# Tuning a nanobody against an Actinomycetes helix-turn-helix protein

The target was a helix-turn-helix protein from Actinomycetes.

Target sequence, possibly one domain of the protein: MSLVDSIKAAQLPPPAVRRRIRTDARVSLADLAAELQVSPVTVHRWERGIVAPRRERAIAYRDLLEALRDAAA

Starting nanobody, numbered sequentially rather than by an antibody scheme: QVQLVESGGGLVQAGGSLRLSCAASGRTSDIYMVAWFRRAPGKEREFVAAILTRAGNTYYTDSVKGRFTISRDHAKNTVSLQMNSLRPEDTAVYYCAARIFDYSRGRSYDSWGQGTRVTVSA

Predicted starting complex, target first:
Amino acid sequence: MSLVDSIKAAQLPPPAVRRRIRTDARVSLADLAAELQVSPVTVHRWERGIVAPRRERAIAYRDLLEALRDAAA
Amino acid sequence: QVQLVESGGGLVQAGGSLRLSCAASGRTSDIYMVAWFRRAPGKEREFVAAILTRAGNTYYTDSVKGRFTISRDHAKNTVSLQMNSLRPEDTAVYYCAARIFDYSRGRSYDSWGQGTRVTVSA
């Protein structure tokens, strides 16, 4: 798998959908931030579309959101 | 790399209890979720329960809610599944799985244990 495939972070769901996945899984901003080892403000900004996640963090964020959606379904 | 070893399976009568354990070793700091899955004879593997490694939030499939409890012992890098009020339909091979960030590859991967058999007799 190439680095280009890793940057498919652009396949993150839209910001509002990110928030919905988190809230449906009953995860606070602080909890999600702790899991990704970022600040809660960073997650807030990602969910509002103010800032795009960086390459590595976008992948972790996408993967965590997917795992939460699957686990909470 | 991360290695997972399950234990605690066995034979139990309906209504009984078992506690499964999943011990993780290796580069365990990058694990972000641990889950239990099960595979009954002739069926696909299905999700049972999950726990977020740092945040501690837990999730359960509907058929086990109120009967099974997933928990983590941070000191031992061990995740447990307490299974109470067991039913014959809980009979399966139970697998522990960990989801791990792989910063060198820029993607997550799963590590799976070998499975532990749980048989619930009527």
């Amino acid at each position: 798998m190439s680095l280009v495939d890793s940057i498919k972070a652009a396949q993150l769901p839209p910001p509002a959908v990110r928030r919905r996945i988190r809230t449906d899984a009953r995860v606070s901003l602080a909890d999600l931030a702790a899991e990704l080892q970022v600040s809660p403000v960073t997650v807030h900004r990602w969910e509002r579309g103010i800032v795009a996640p960086r390459r590595e963090r976008a992948i972790a964020y996408r993967d965590l959101l997917e795992a939460l959606r699957d686990a909470a379904a | 790399q991360v290695q997972l070893v399950e234990s605690g399976g066995g034979l139990v009568q309906a209504g009984g209890s078992l506690r499964l354990s999943c011990a993780a070793s290796g580069r365990t700091s990058d694990i972000y979720m641990v889950a239990w899955f099960r595979r009954a004879p002739g069926k696909e593997r299905e999700f049972v329960a999950a726990i977020l490694t740092r945040a501690g939030n837990t999730y359960y499939t509907d058929s086990v809610k109120g009967r099974f409890t997933i928990s983590r012992d941070h000191a031992k890098n061990t995740v447990s599944l307490q299974m109470n009020s067991l039913r014959p339909e809980d009979t399966a091979v139970y697998y522990c799985a960990a989801r791990i960030f792989d910063y060198s590859r820029g993607r997550s991967y799963d590590s799976w244990g070998q499975g532990t058999r749980v048989t619930v007799s009527a």

None of these binders was made or assayed, and every structure and binding effect described here is a prediction.

## Round 1: F101→Y

The first change added a hydroxyl to F101, a CDR3 residue whose ring lay against target L36 and A60. Predicted binding was reduced relative to the starting design. The tyrosine variant could not be placed reliably, so its contacts were unknown, but a polar tip may have been unwelcome among those nonpolar side chains.

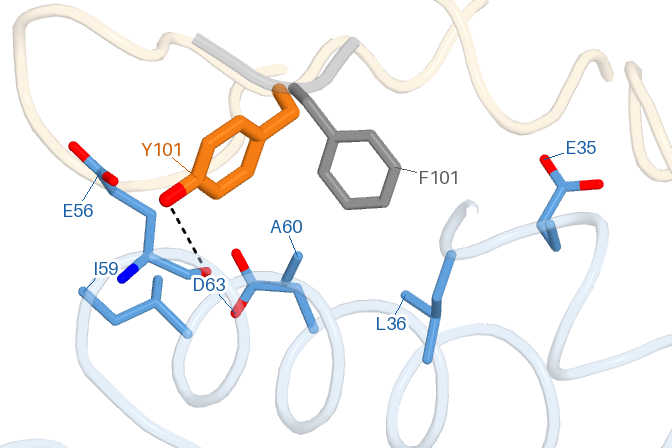
F101→Y near target L36, I59 and A60, with the old side chain in gray, the new one in orange and target residues in blue. In every panel, a dashed line is a polar contact in that particular model; the text goes by what most predictions agree on, which may be fewer bonds.

## Round 2: R54→P

In CDR2, R54 rested against target A34, E35 and Q37, and made hydrogen bonds with E35 that involved each partner's backbone. With proline there, the modelled interaction became much weaker, and no dependable pose emerged. Proline lacks both arginine's long, charged side chain and a backbone NH, so it probably could not maintain the hold on E35.

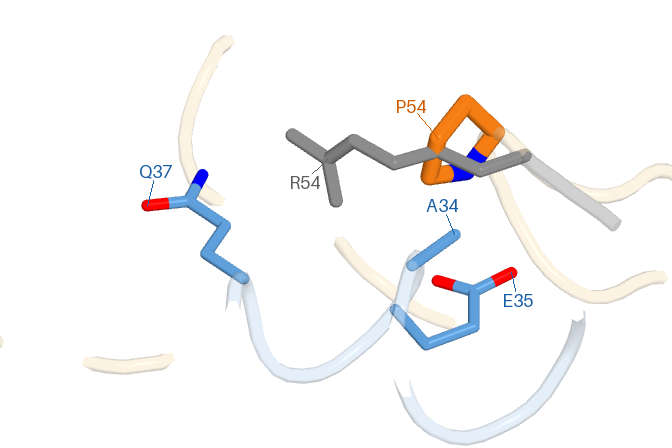
R54→P beside target A34, E35 and Q37.

## Round 3: R99→F

Phenylalanine replaced R99, near the base of CDR3, where the arginine touched target A67. Predicted binding fell sharply, and the arrangement of the complex was uncertain. A contact with alanine hardly explained the result; perhaps arginine's charge or flexibility helped support the loop.

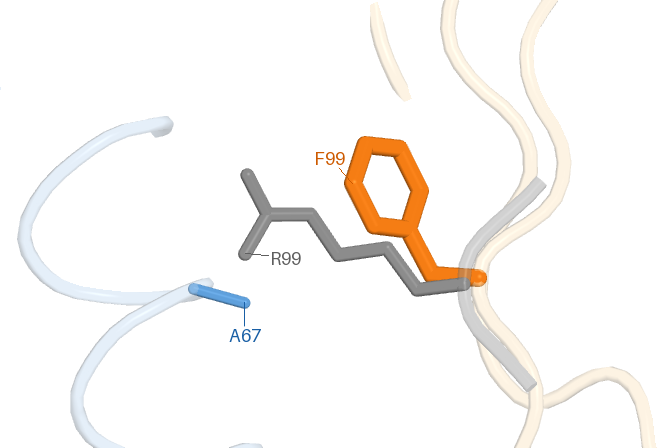
R99→F next to target A67.

## Round 4: S108→H

S108 in CDR3 sat against target D63 and hydrogen-bonded to it through both backbone and side chain. Changing it to histidine greatly reduced predicted binding. The variant had no trustworthy pose, but a ring seemed too bulky for a spot where a small hydroxyl had let the backbone approach the carboxylate.

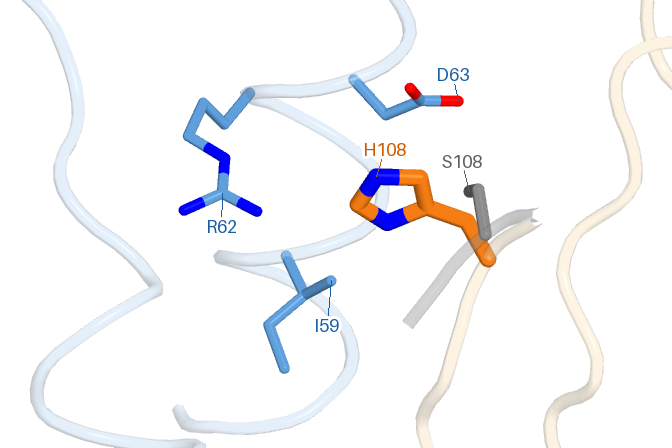
S108→H with target I59, R62 and D63.

## Round 5: R54→N

This change put asparagine in place of the CDR2 arginine that lay along target A34, E35 and Q37. Predicted binding was much weaker than for the starting design, with no clear binding geometry. Asparagine keeps the backbone NH that proline lacks, so the two losses together suggested a need for arginine's own reach or positive charge.

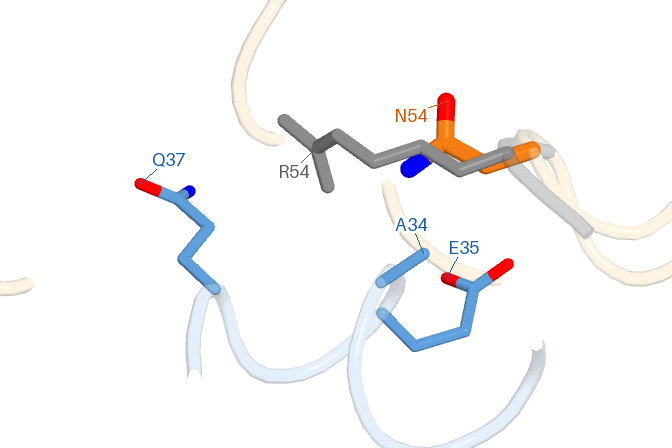
R54→N alongside target A34, E35 and Q37.

## Round 6: S108→N

Asparagine was also tried at binder S108, the hydrogen-bonding partner of target D63. The modelled interaction weakened greatly, and the new contacts could not be established. As with histidine, the ability to donate a hydrogen bond was not enough, probably because the site depended on serine's short reach.

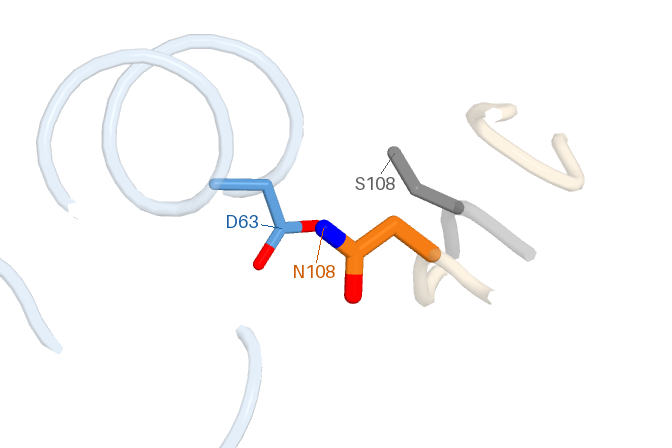
S108→N opposite target D63.

## Round 7: N57→S

N57 in CDR2, which hydrogen-bonded to the backbone of R26 in a target loop, was shortened to serine. There was a large drop in predicted binding, leaving the starting sequence as the best design so far. No reliable pose was obtained, though serine may have been too short to reach polar partners across the interface.

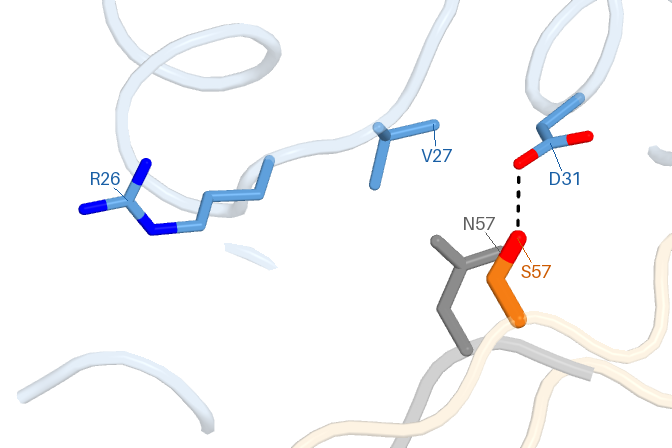
N57→S near target R26, V27 and D31.

## Round 8: R107→E

This change reversed the charge of R107, a CDR3 residue that only grazed target I59 and D63. Predicted binding improved, and the variant became the best design so far.

E107 itself made just a glancing contact with target K8. Elsewhere, binder N57 gained a hydrogen bond to target D31, and binder F101 came to rest on target E56 and I59. The benefit may therefore have come from a small reseating of the loops, perhaps helped by attraction between the glutamate and the lysine.

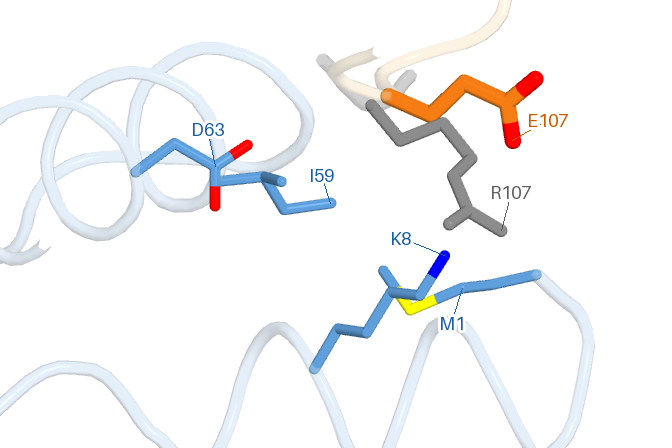
R107→E with target M1, K8, I59 and D63.

## Round 9: F101→I

With E107 carried forward, isoleucine replaced binder F101, whose ring now covered target E56, I59 and A60. The modelled interaction got much weaker, and the complex could not be positioned with confidence. Isoleucine is hydrophobic too, but its shorter, branched shape presumably could not span that stretch of helix.

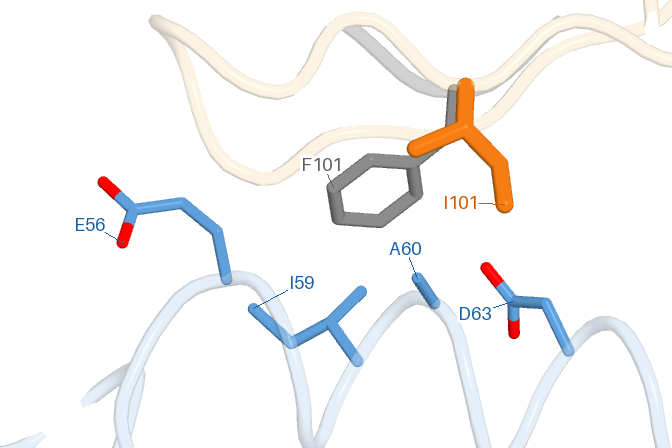
F101→I by target E56, I59, A60 and D63.

## Round 10: Y32→F

Y32 in CDR1 lay against target E35 and L64. Removing its hydroxyl gave stronger predicted binding, so F32 joined E107 in the best design so far.

The phenylalanine kept the contact with L64 and touched target D63 instead of E35, while binder Y103 lost its contact with target E56. The hydroxyl had shown no hydrogen bond to the target, so removing it may have spared the cost of burying an unpaired polar group.

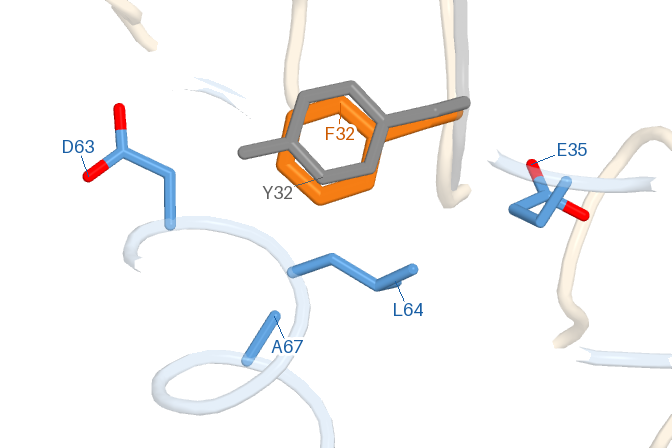
Y32→F among target E35, D63, L64 and A67.

## Round 11: F101→I

The isoleucine change was repeated in the design carrying F32 and E107, where binder F101 still contacted target E56, I59 and A60. Once again, predicted binding was greatly reduced.

This time there was a pose to inspect, and I101 reached only A60. Binder L52 gained a contact with target E35, but binder F32 and Y59 drew away from target D63 and A72, respectively, and binder T53 lost a hydrogen bond to E35. The phenyl ring apparently both covered the helix and helped seat the other loops.

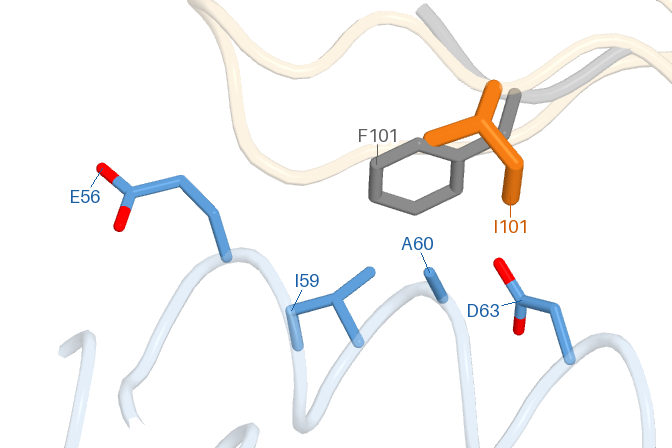
F101→I with target E56, I59, A60 and D63.

## Round 12: S108→D

Binder S108, still touching and hydrogen-bonding to target D63, became aspartate. Predicted binding was far weaker, and the variant had no credible pose of its own. Swapping a hydrogen-bond donor for a carboxylate beside D63 would be expected to cause repulsion, on top of the poor fit suspected for histidine and asparagine.

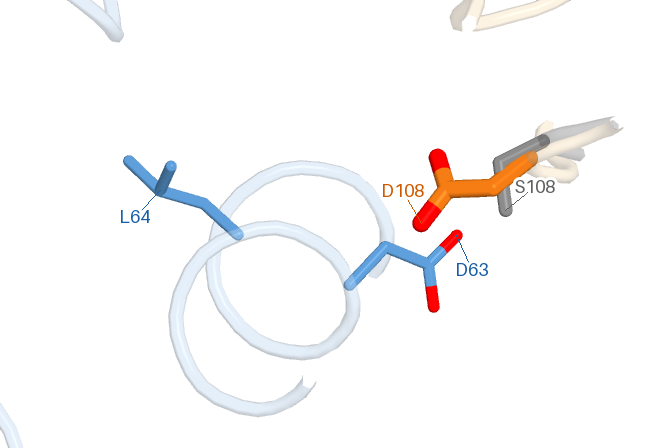
S108→D, with the variant laid onto the earlier design's pose, beside target D63 and L64.

## Round 13: G106→I

G106 in CDR3 made only marginal contact with target E56 and I59. Giving it an isoleucine side chain reduced predicted binding. I106 packed against both residues, but binder F101 lost its contact with E56. The new side chain may have competed with that ring, or the loop may have needed glycine's flexibility.

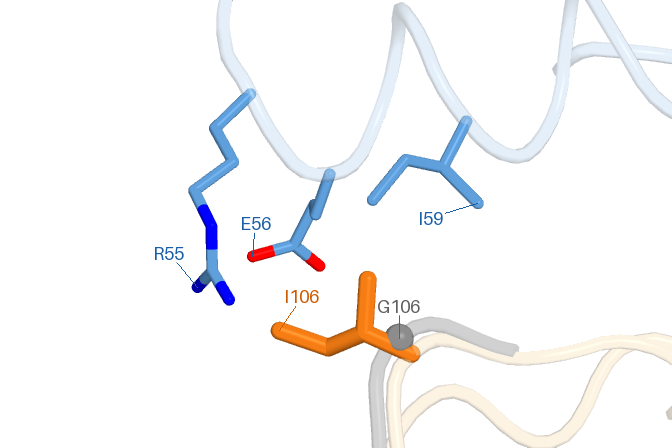
G106→I near target R55, E56 and I59.

## Round 14: Y103→E

Glutamate replaced Y103, a CDR3 residue resting on target A60. The result was a much weaker modelled interaction. E103 no longer packed against A60 and merely brushed target E56, so the change probably combined a loss of packing with an unfavorable meeting of negative charges.

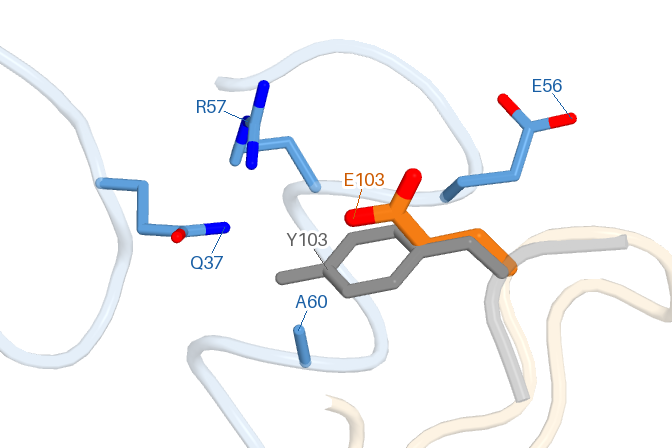
Y103→E with target Q37, E56, R57 and A60.

## Round 15: Y103→I

The same binder tyrosine over target A60 was next changed to isoleucine. Predicted binding dropped steeply. I103 only skimmed target E56, and a new contact between binder L52 and target E35 did not compensate. Since an uncharged replacement also fared badly, loss of the aromatic side chain was the likelier common cause.

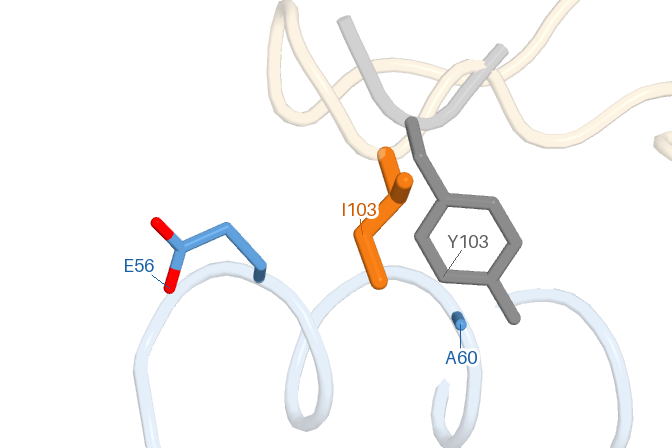
Y103→I beside target E56 and A60.

## Round 16: L52→F

L52 in CDR2, which touched target L68, was enlarged to phenylalanine. The modelled interaction grew stronger, and F52 was carried forward with F32 and E107.

The ring spread across target L64, A67, L68 and A71, which line one face of a helix. Binder A55 gained a contact with target E35, and binder Y103 regained target E56. In exchange, the binder lost the M33 contact with A67 and the hydrogen bonds from T53 to E35 and from N57 to the target R26 backbone. Fuller coverage of the hydrophobic patch seemingly outweighed those losses.

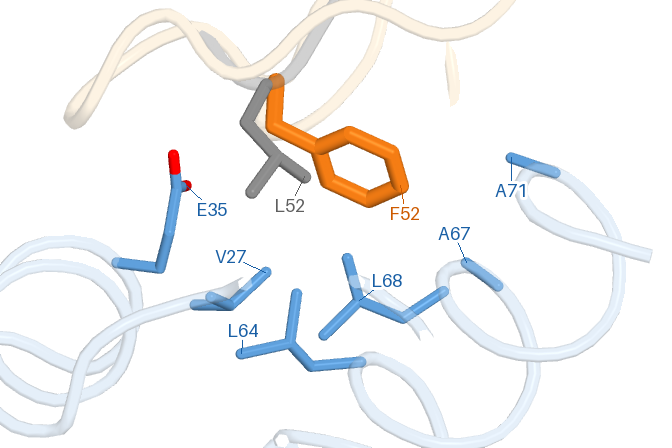
L52→F among target V27, E35, L64, A67, L68 and A71.

## Round 17: A55→Y

Tyrosine replaced A55 in CDR2, which nestled against target D31 and E35 and hydrogen-bonded to E35 through its backbone. Predicted binding was much reduced, and no convincing pose was found. With the backbone so close to the target, there was probably room for a methyl group but not a phenol ring.

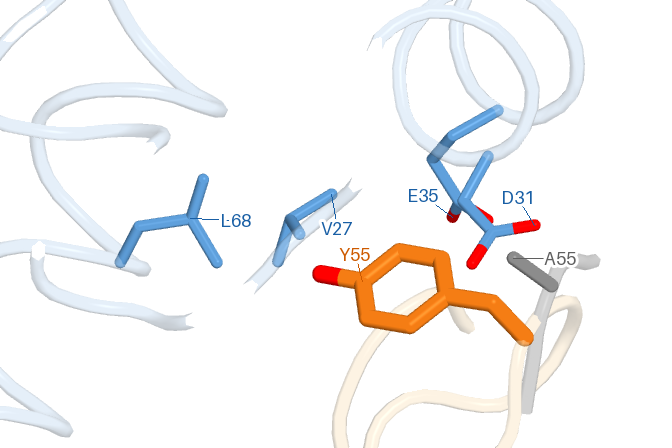
A55→Y near target V27, D31, E35 and L68.

## Round 18: T53→V

T53 in CDR2, by now only lightly touching target E35, was changed to valine, exchanging a hydroxyl for a methyl. Predicted binding became far weaker.

V53 made a backbone hydrogen bond to E35, and binder M33 regained target A67. However, binder F52 traded target A71 for E35, while binder A55 and Y59 lost their packing on target E35 and A72, respectively. The threonine hydroxyl may have helped shape CDR2, although the contacts alone did not explain so large a loss.

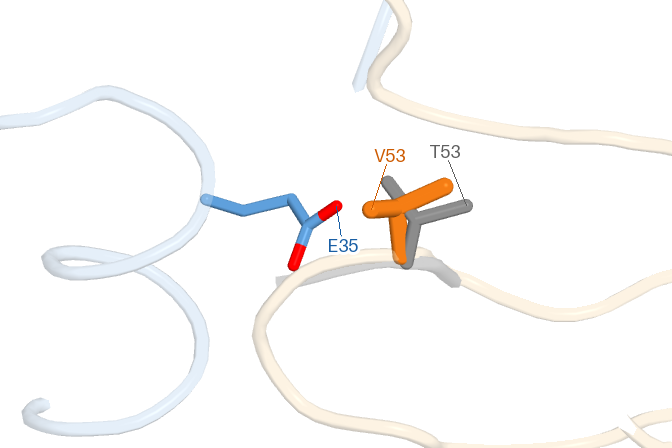
T53→V next to target E35.

## Round 19: Y59→Q

Y59 in CDR2 hydrogen-bonded to the backbone of target A25 and lay against A25, L68, A71 and A72. Substituting glutamine weakened the modelled interaction greatly and left the pose unresolved. Glutamine can form hydrogen bonds, but it probably could not replace the broad ring on this nonpolar surface.

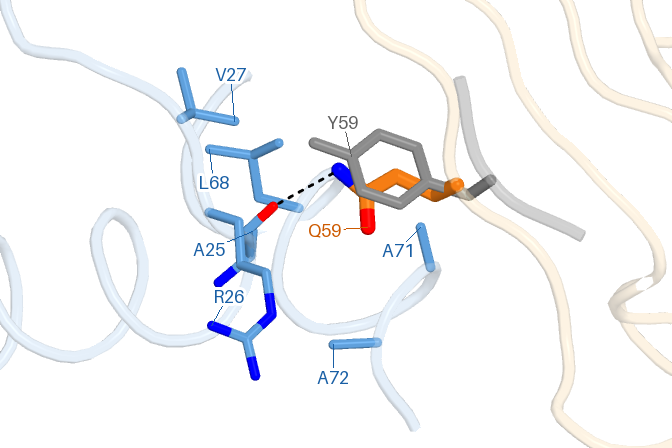
Y59→Q with target A25, R26, V27, L68, A71 and A72.

## The final design

The best design overall came from round 16 and combined Y32→F, L52→F and R107→E. Its predicted binding was much stronger than that of the starting nanobody, and its interface was modelled with confidence.

Final sequence: QVQLVESGGGLVQAGGSLRLSCAASGRTSDIFMVAWFRRAPGKEREFVAAIFTRAGNTYYTDSVKGRFTISRDHAKNTVSLQMNSLRPEDTAVYYCAARIFDYSRGESYDSWGQGTRVTVSA

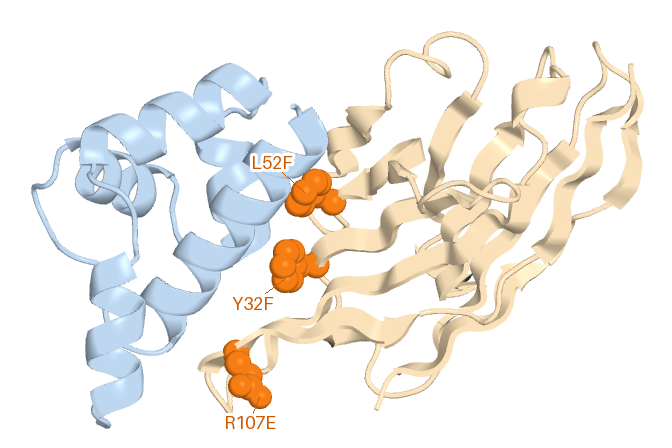
The whole final complex, with the target in pale blue, the binder in pale orange and the side chains changed by Y32→F, L52→F and R107→E as orange spheres.

## What this target wants from a binder

The predictions favored aromatic side chains over the target's leucine- and alanine-rich helical surface. Binder F32 covered target L64, binder F52 spanned target L64 to A71, and binder Y59 linked the patch around target L68 to the A25 backbone. Binder F101 and Y103 covered the region around target A60, where isoleucine was no substitute for either ring. Phenylalanine was preferred to tyrosine at binder positions 32 and 101.

Around the target's acidic residues, the predictions favored a close polar fit: binder R54 and a small A55 at target E35, binder N57 at target D31, and binder S108 at target D63. They also favored threonine over valine at binder position 53 and glutamate over arginine at 107, although neither favored residue made much direct contact.

The changes to avoid, by these predictions, were adding bulk at binder A55, G106 or S108, shortening R54 or N57, replacing R99 with phenylalanine, and removing the rings at positions 59, 101 and 103.